# Fitting a nanobody to an acidic and aromatic site on a ferredoxin

This site poses a problem of mixed chemistry. Glutamates, which are costly to strip of water, lie beside a tryptophan, a proline and an isoleucine, which offer nonpolar surface. The target is the archaeal ferredoxin component of the naphthalene 1,2-dioxygenase/salicylate 5-hydroxylase systems, and the binder is a 121-residue nanobody.

Target sequence: MTKFLVDKAVNIPEGKLKNITAAGKEIVIANVKGEYYAINNICTHAGAELHEGVLEGKELICPWHGAKWDVQTGDLIWFPQKLKNQQSYNVLIEGDNVFVEI

Starting nanobody: EVQLLESGGGLVQPGGSLRLSCAASGFTLGFNRMYWVRQAPGKGPEWVSTISAKEGITYYADSVKGRFTISRDNSKNTLYLQMNSLRAEDTAVYYCAKKKGGGPFMDDFYRGQGTLVTVSS

Structure prediction before any mutation:
Amino acid sequence: MTKFLVDKAVNIPEGKLKNITAAGKEIVIANVKGEYYAINNICTHAGAELHEGVLEGKELICPWHGAKWDVQTGDLIWFPQKLKNQQSYNVLIEGDNVFVEI
Amino acid sequence: EVQLLESGGGLVQPGGSLRLSCAASGFTLGFNRMYWVRQAPGKGPEWVSTISAKEGITYYADSVKGRFTISRDNSKNTLYLQMNSLRAEDTAVYYCAKKKGGGPFMDDFYRGQGTLVTVSS
């Protein structure tokens, strides 16, 4: 696995989302109470970009049809039908920087 | 002016193949995320596939994964959908689409008139 720079931690305040593309993956990073988590940015329901959604605690709410994703695990929290889970990625904090392992 | 023109639909037997084309004008196709969406008679729209801007990262609905392939030819400003192993449930009007603008919710899309795919014995 290789780590990729996301941003400085201060640029992703609590409750904020940051998207990147690295190593052929589109990834959204979320700051949940000072902890950073990463999942695939493309909602498995209809292909919406999750970074355009709403983060409420650990729940990332898809902007199109409101599927709720757990940013810590990539698991589906709520939707009226079953959906494939979002891929999750490890996040590393080194100094002031946030990295994602791909 | 953004325009999208789908073509390549037709009548095909189950197990057959079709290749759909979407000719784009008024924007650079390779710099825009593009979608294939289908609508079966009497049903709402269903997402089929997406290709990302620039890098060309592809995504598929579970119902078509392994059978359909989205691609593009930036020199022709044209999006494609290769459909293999077609089934009766793939019968629909197929549209290529592009978001009109940004926003976190309920985006509007540009789309063409669609091209009808009928899978029947």

All structures and changes in binding are computed predictions, unconfirmed by measurement. Numbering is sequential along each chain, and residues belong to the nanobody unless marked as the target's. Each mutant is made from and compared with the baseline, the best design so far, and only improvements are carried forward.

## 1. Tyr35 to Asn

This CDR1 substitution is predicted to be very harmful. Tyr35 rests against target Trp64, and with Asn the complex cannot be modelled reliably. A short amide probably cannot replace an aromatic ring against the indole.

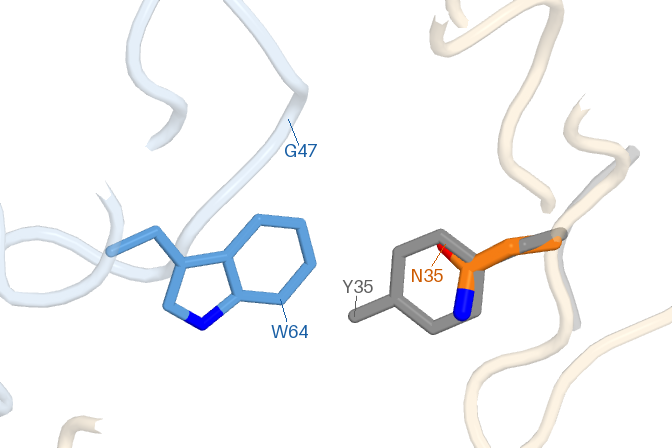
Tyr35 to Asn, with the old side chain gray, the new one orange, and target Gly47 and Trp64 blue. Each close-up shows one of several predicted models, with close polar atoms joined by dashes; the description keeps to bonds found in a majority of the models.

## 2. Pro104 to Val

In CDR3, this change is predicted to be harmless but no improvement. Pro104 only grazes target Glu52 and Pro63, whereas Val lies against target Glu52 and makes a backbone hydrogen bond to target Trp64. The added contacts bring no evident benefit, so Pro stays.

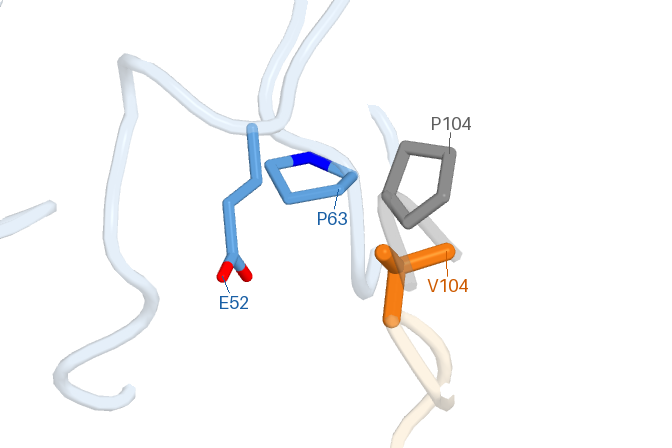
Pro104 to Val beside target Glu52 and Pro63.

## 3. Asp108 to Tyr

Tyr at this CDR3 position is expected to enhance affinity greatly, and the mutant becomes the baseline. Neither residue keeps a stable contact with the target. Nearby, however, Gly103 gains a backbone hydrogen bond to target Trp64, and Pro104 settles against target Trp64 and His65. The effect seems indirect, perhaps through loop shape or the removal of a negative charge.

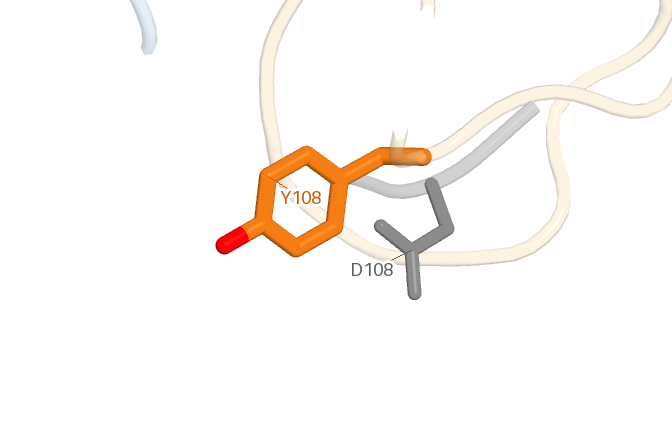
Asp108 to Tyr, with no target residue near enough to draw.

## 4. Phe31 to Asp and Gly102 to Glu

Together these are predicted to be helpful, and both enter the baseline. Position 31 in CDR1 has no lasting target contact before or after. In CDR3, Gly102 only brushes target Trp64, while Glu hydrogen-bonds to it and lies against target Glu52, which loses its salt bridge with nanobody Lys99. The new contacts may outweigh the repulsion between glutamates, but neither substitution is tested alone.

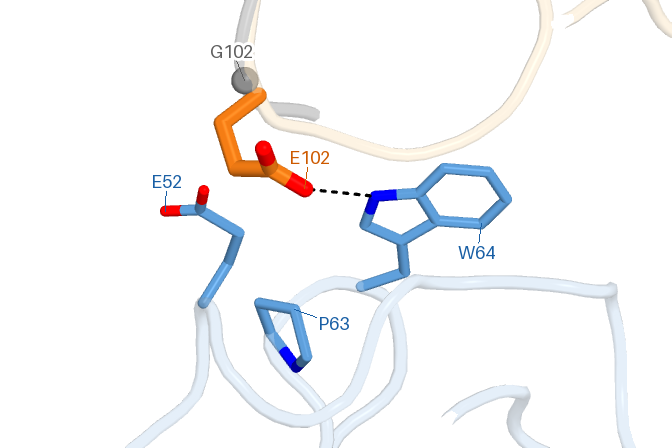
Gly102 to Glu among target Glu52, Pro63 and Trp64.

## 5. Pro104 to Val

On the current baseline, this substitution is expected to reduce affinity sharply. Val touches target Pro63 instead of Trp64 and His65, and both Glu102 and Gly103 lose their hydrogen bonds to target Trp64. Unlike in mutant 2, proline now has close partners, and its rigid ring probably supports the loop's new arrangement.

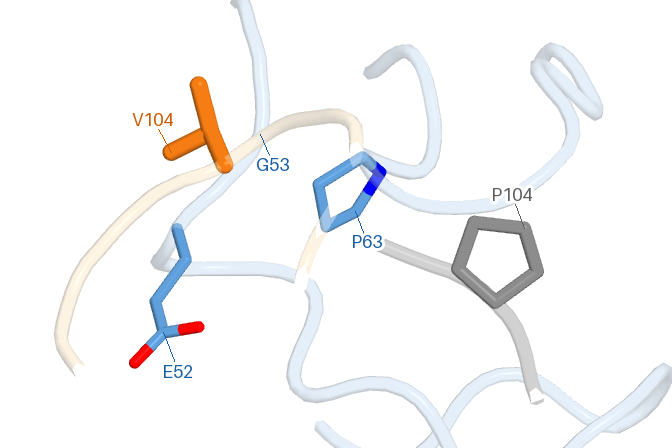
Pro104 to Val near target Glu52, Gly53 and Pro63, with the old binder overlaid on the new pose.

## 6. Lys99 to Val and Phe105 to Thr

This CDR3 pair is predicted to be severely harmful. In the baseline, Lys99 forms a salt bridge with target Glu49, and Phe105 leans on target Trp64. The mutant removes both a charge and a ring and yields no dependable model, so their costs cannot be separated.

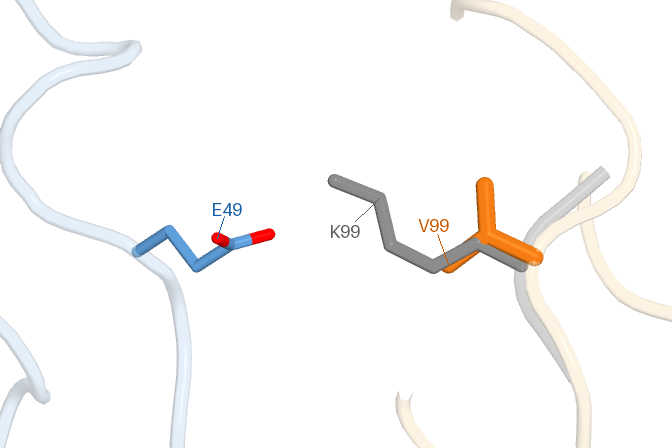
Lys99 to Val near target Glu49, with the mutant overlaid on the baseline pose.

## 7. Tyr35 to Leu and Phe109 to Val

These substitutions, in CDR1 and CDR3, are expected to reduce affinity greatly. Both original rings contact target Trp64, and the mutant's placement is uncertain. Because Leu and Val are still hydrophobic, size or flatness probably matters at one or both positions.

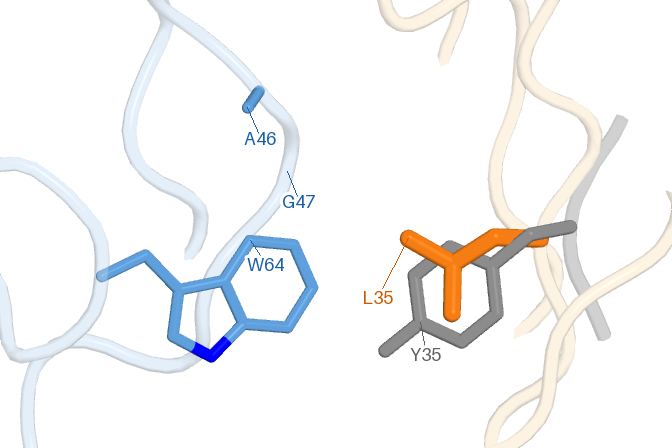
Tyr35 to Leu with target Ala46, Gly47 and Trp64.

## 8. Tyr59 to Ala and Gly103 to Glu

The combination is predicted to be very harmful. In CDR2, Ala59 still touches target Ile42 but gives up tyrosine's hydrogen bond and packing with target Glu26. In CDR3, positions 102 and 103 lose their hydrogen bonds to target Trp64. Either substitution could be responsible, and contacts gained elsewhere do not compensate.

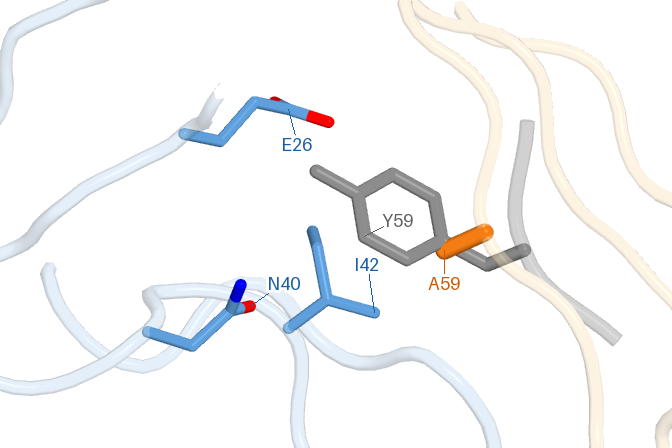
Tyr59 to Ala beside target Glu26, Asn40 and Ile42.

## 9. Pro104 to Thr

Thr here is expected to reduce affinity steeply. Proline's packing against target Trp64 and His65 disappears, along with the hydrogen bonds from Glu102 and Gly103. The resemblance to mutant 5 suggests that a branched side chain, polar or not, cannot hold this loop as proline does.

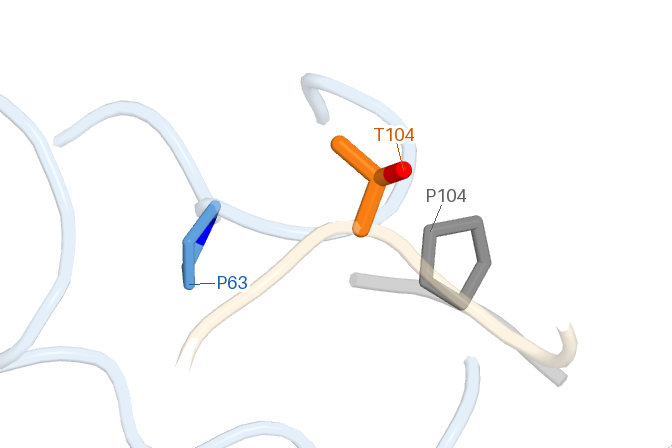
Pro104 to Thr near target Pro63, with the old binder overlaid on the new pose.

## 10. Glu102 to Asn and Phe105 to Met

This double mutant is predicted to be strongly harmful. Met105 still lies against target Trp64, as Phe does, but the shorter Asn102 loses the hydrogen bond there and only skims target Glu52. Lost reach is a plausible cause, although Met may also be a poor substitute for a ring.

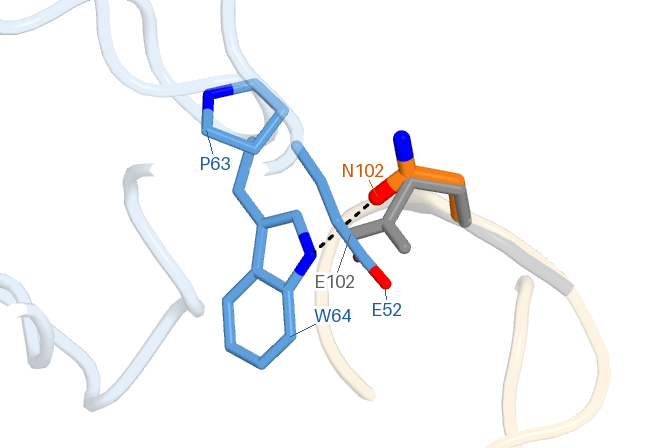
Glu102 to Asn with target Glu52, Pro63 and Trp64.

## 11. Gly103 to Ile

A large reduction in affinity is expected. Ile finds no stable partner, and the hydrogen bonds from positions 102 and 103 to target Trp64 vanish, as in mutant 8. Glycine probably permits a backbone shape or close approach that larger residues disfavor.

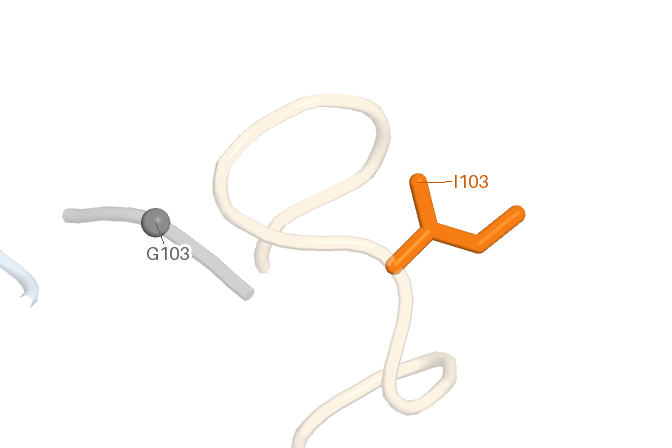
Gly103 to Ile, with the old binder overlaid on the new pose and no target residue near enough to draw.

## 12. Phe105 to Pro

Pro at this position is predicted to be very harmful. It loses phenylalanine's contact with target Trp64, and Glu102 and Gly103 also let go of that residue. Both the missing aromatic ring and the constrained backbone may contribute.

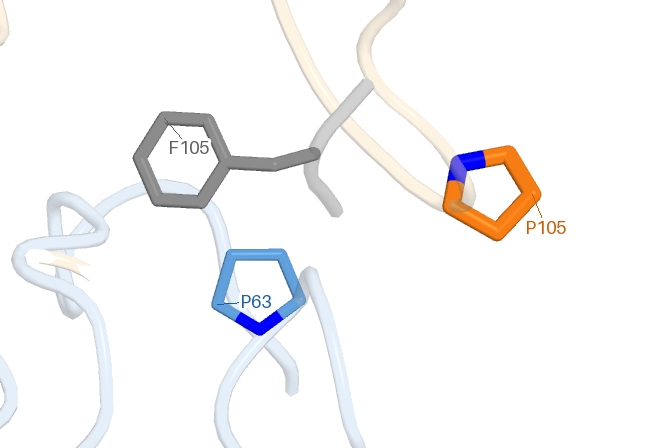
Phe105 to Pro near target Pro63, with the old binder overlaid on the new pose.

## 13. Tyr59 to Asn

This substitution is predicted to be harmless, with no gain, so Tyr is retained. Asn preserves the hydrogen bond to target Glu26 and the contact with target Ile42, while neighboring contacts shift. The ring appears dispensable when a smaller residue does these jobs.

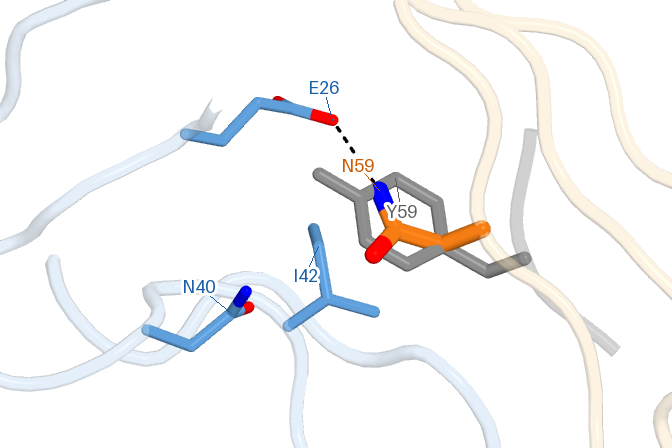
Tyr59 to Asn beside target Glu26, Asn40 and Ile42.

## 14. Arg33 to Gly and Phe105 to Tyr

The pair is expected to reduce affinity greatly. Arg33 in CDR1 forms salt bridges with target Glu26 and Glu49, which Gly cannot do, while Tyr105 adds a hydroxyl to a ring that meets target Trp64. Losing Arg is the more drastic chemical change, but with no trustworthy model the cause stays open.

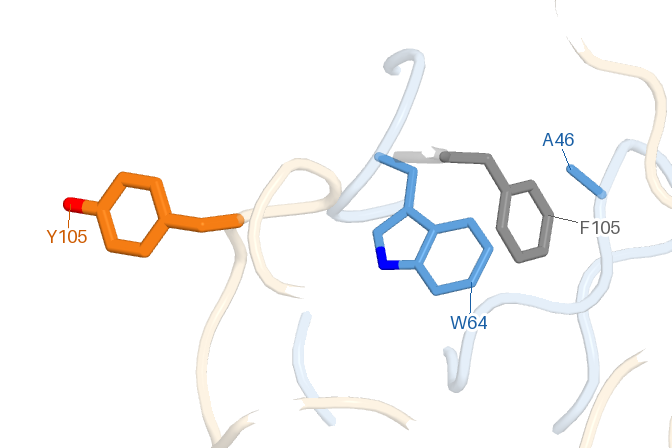
Phe105 to Tyr near target Ala46 and Trp64, with the mutant overlaid on the baseline pose.

## 15. Ser52 to Ile and Phe105 to Lys

These changes are predicted to be highly harmful. In CDR2, Ile52 presses against target Glu26, which Ser hardly reaches, and the Tyr59 hydrogen bond moves to that glutamate's backbone. Lys105 loses the ring's contact with target Trp64. Crowding, lost aromatic packing or both could explain the result.

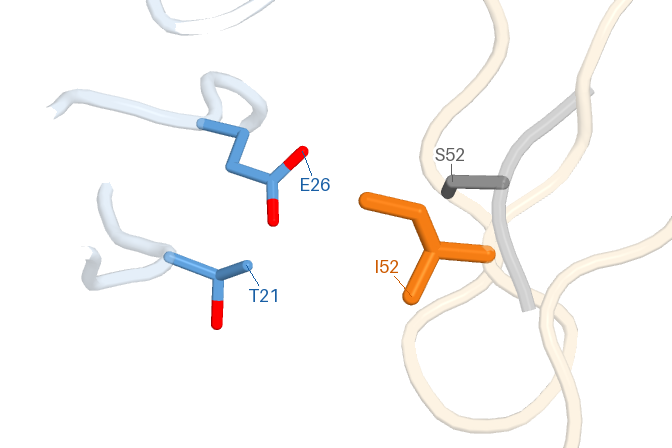
Ser52 to Ile with target Thr21 and Glu26.

## 16. Glu102 to Asp

Shortening this side chain is expected to reduce affinity. Asp remains near the like charge of target Glu52 but no longer nestles against it or hydrogen-bonds to target Trp64. Lys99 also switches from target Glu49 to Glu52. With charge unchanged, glutamate's advantage probably lies in its reach.

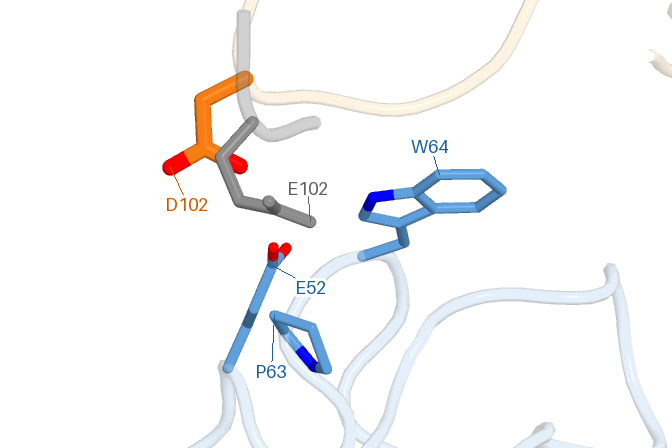
Glu102 to Asp among target Glu52, Pro63 and Trp64.

## 17. Ser52 to Thr

Adding this methyl group is predicted to be very harmful. Ser52 makes only glancing contact with target Glu26, and the mutant cannot be placed reliably. The contacts do not explain so large an effect, though room at this position may be limited.

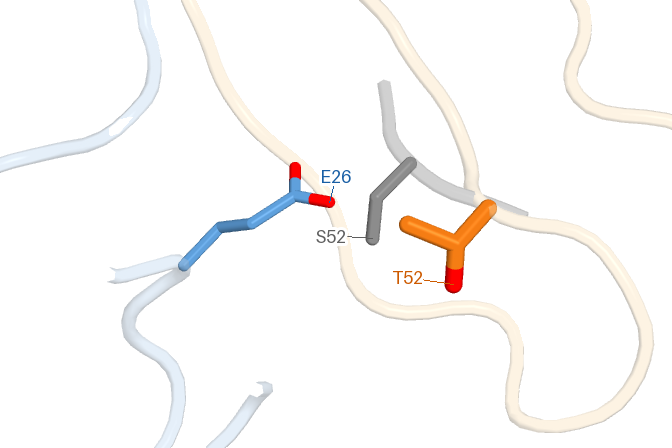
Ser52 to Thr beside target Glu26.

## 18. Ser52 to Arg and Glu102 to Leu

This combination is expected to reduce affinity sharply. Arg adds bulk where Ser sits near target Glu26, and the Leu side chain cannot reproduce glutamate's hydrogen bond to target Trp64. No convincing complex emerges to show which matters more.

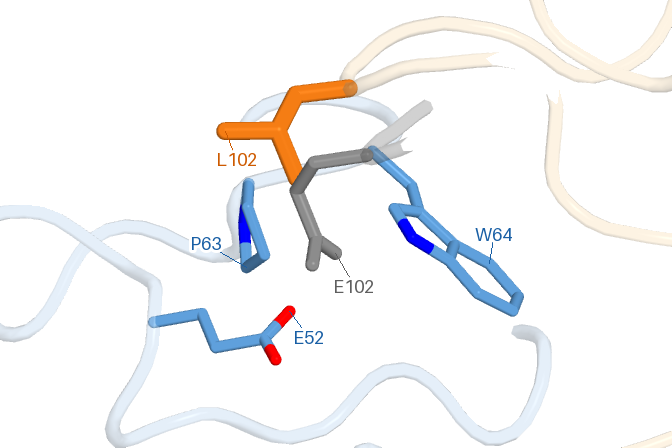
Glu102 to Leu with target Glu52, Pro63 and Trp64.

## The resulting design

The best design is mutant 4, which carries Phe31 to Asp, Gly102 to Glu and Asp108 to Tyr. Its interface is modelled with confidence, and it is predicted to bind far better than the starting nanobody.

Final sequence: EVQLLESGGGLVQPGGSLRLSCAASGFTLGDNRMYWVRQAPGKGPEWVSTISAKEGITYYADSVKGRFTISRDNSKNTLYLQMNSLRAEDTAVYYCAKKKGEGPFMDYFYRGQGTLVTVSS

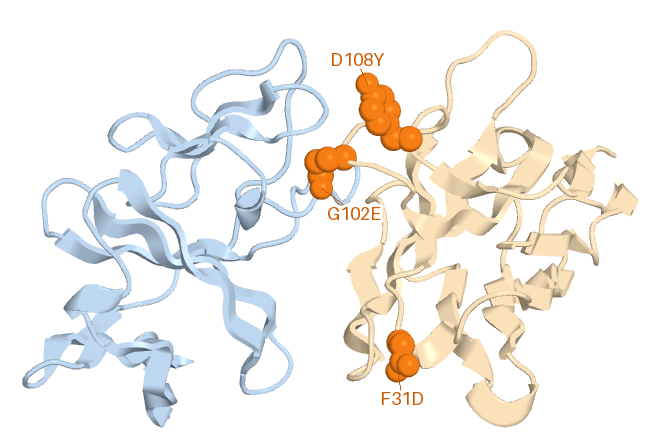
The final complex, with the target pale blue, the nanobody pale orange and the substituted side chains as orange spheres.

## What this target wants

The predictions favor surrounding target Trp64 with the aromatic rings of Tyr35, Phe105 and Phe109. They also favor a particular CDR3 segment: Glu102 for hydrogen-bonding reach, Gly103 for its backbone, and Pro104 against target Trp64 and His65. Tyr108 appears to support this segment indirectly.

The acidic surface is met by positive side chains, with Arg33 pairing with target Glu26 and Glu49, and Lys99 with the latter. Position 59 accepts Tyr or Asn, each hydrogen-bonding to target Glu26. Framework Trp47 covers target His45 to Gly47, and Asp62 pairs with target Lys84, though neither is tested by substitution.

The predictions argue against enlarging Ser52 or Gly103, shortening Glu102, replacing Pro104 in the final loop, or removing the rings around target Trp64. Nor do they reward a salt bridge from Lys99 to target Glu52 for its own sake: it reappears in several poorer mutants, each of which has lost the hydrogen bond from position 102 to target Trp64.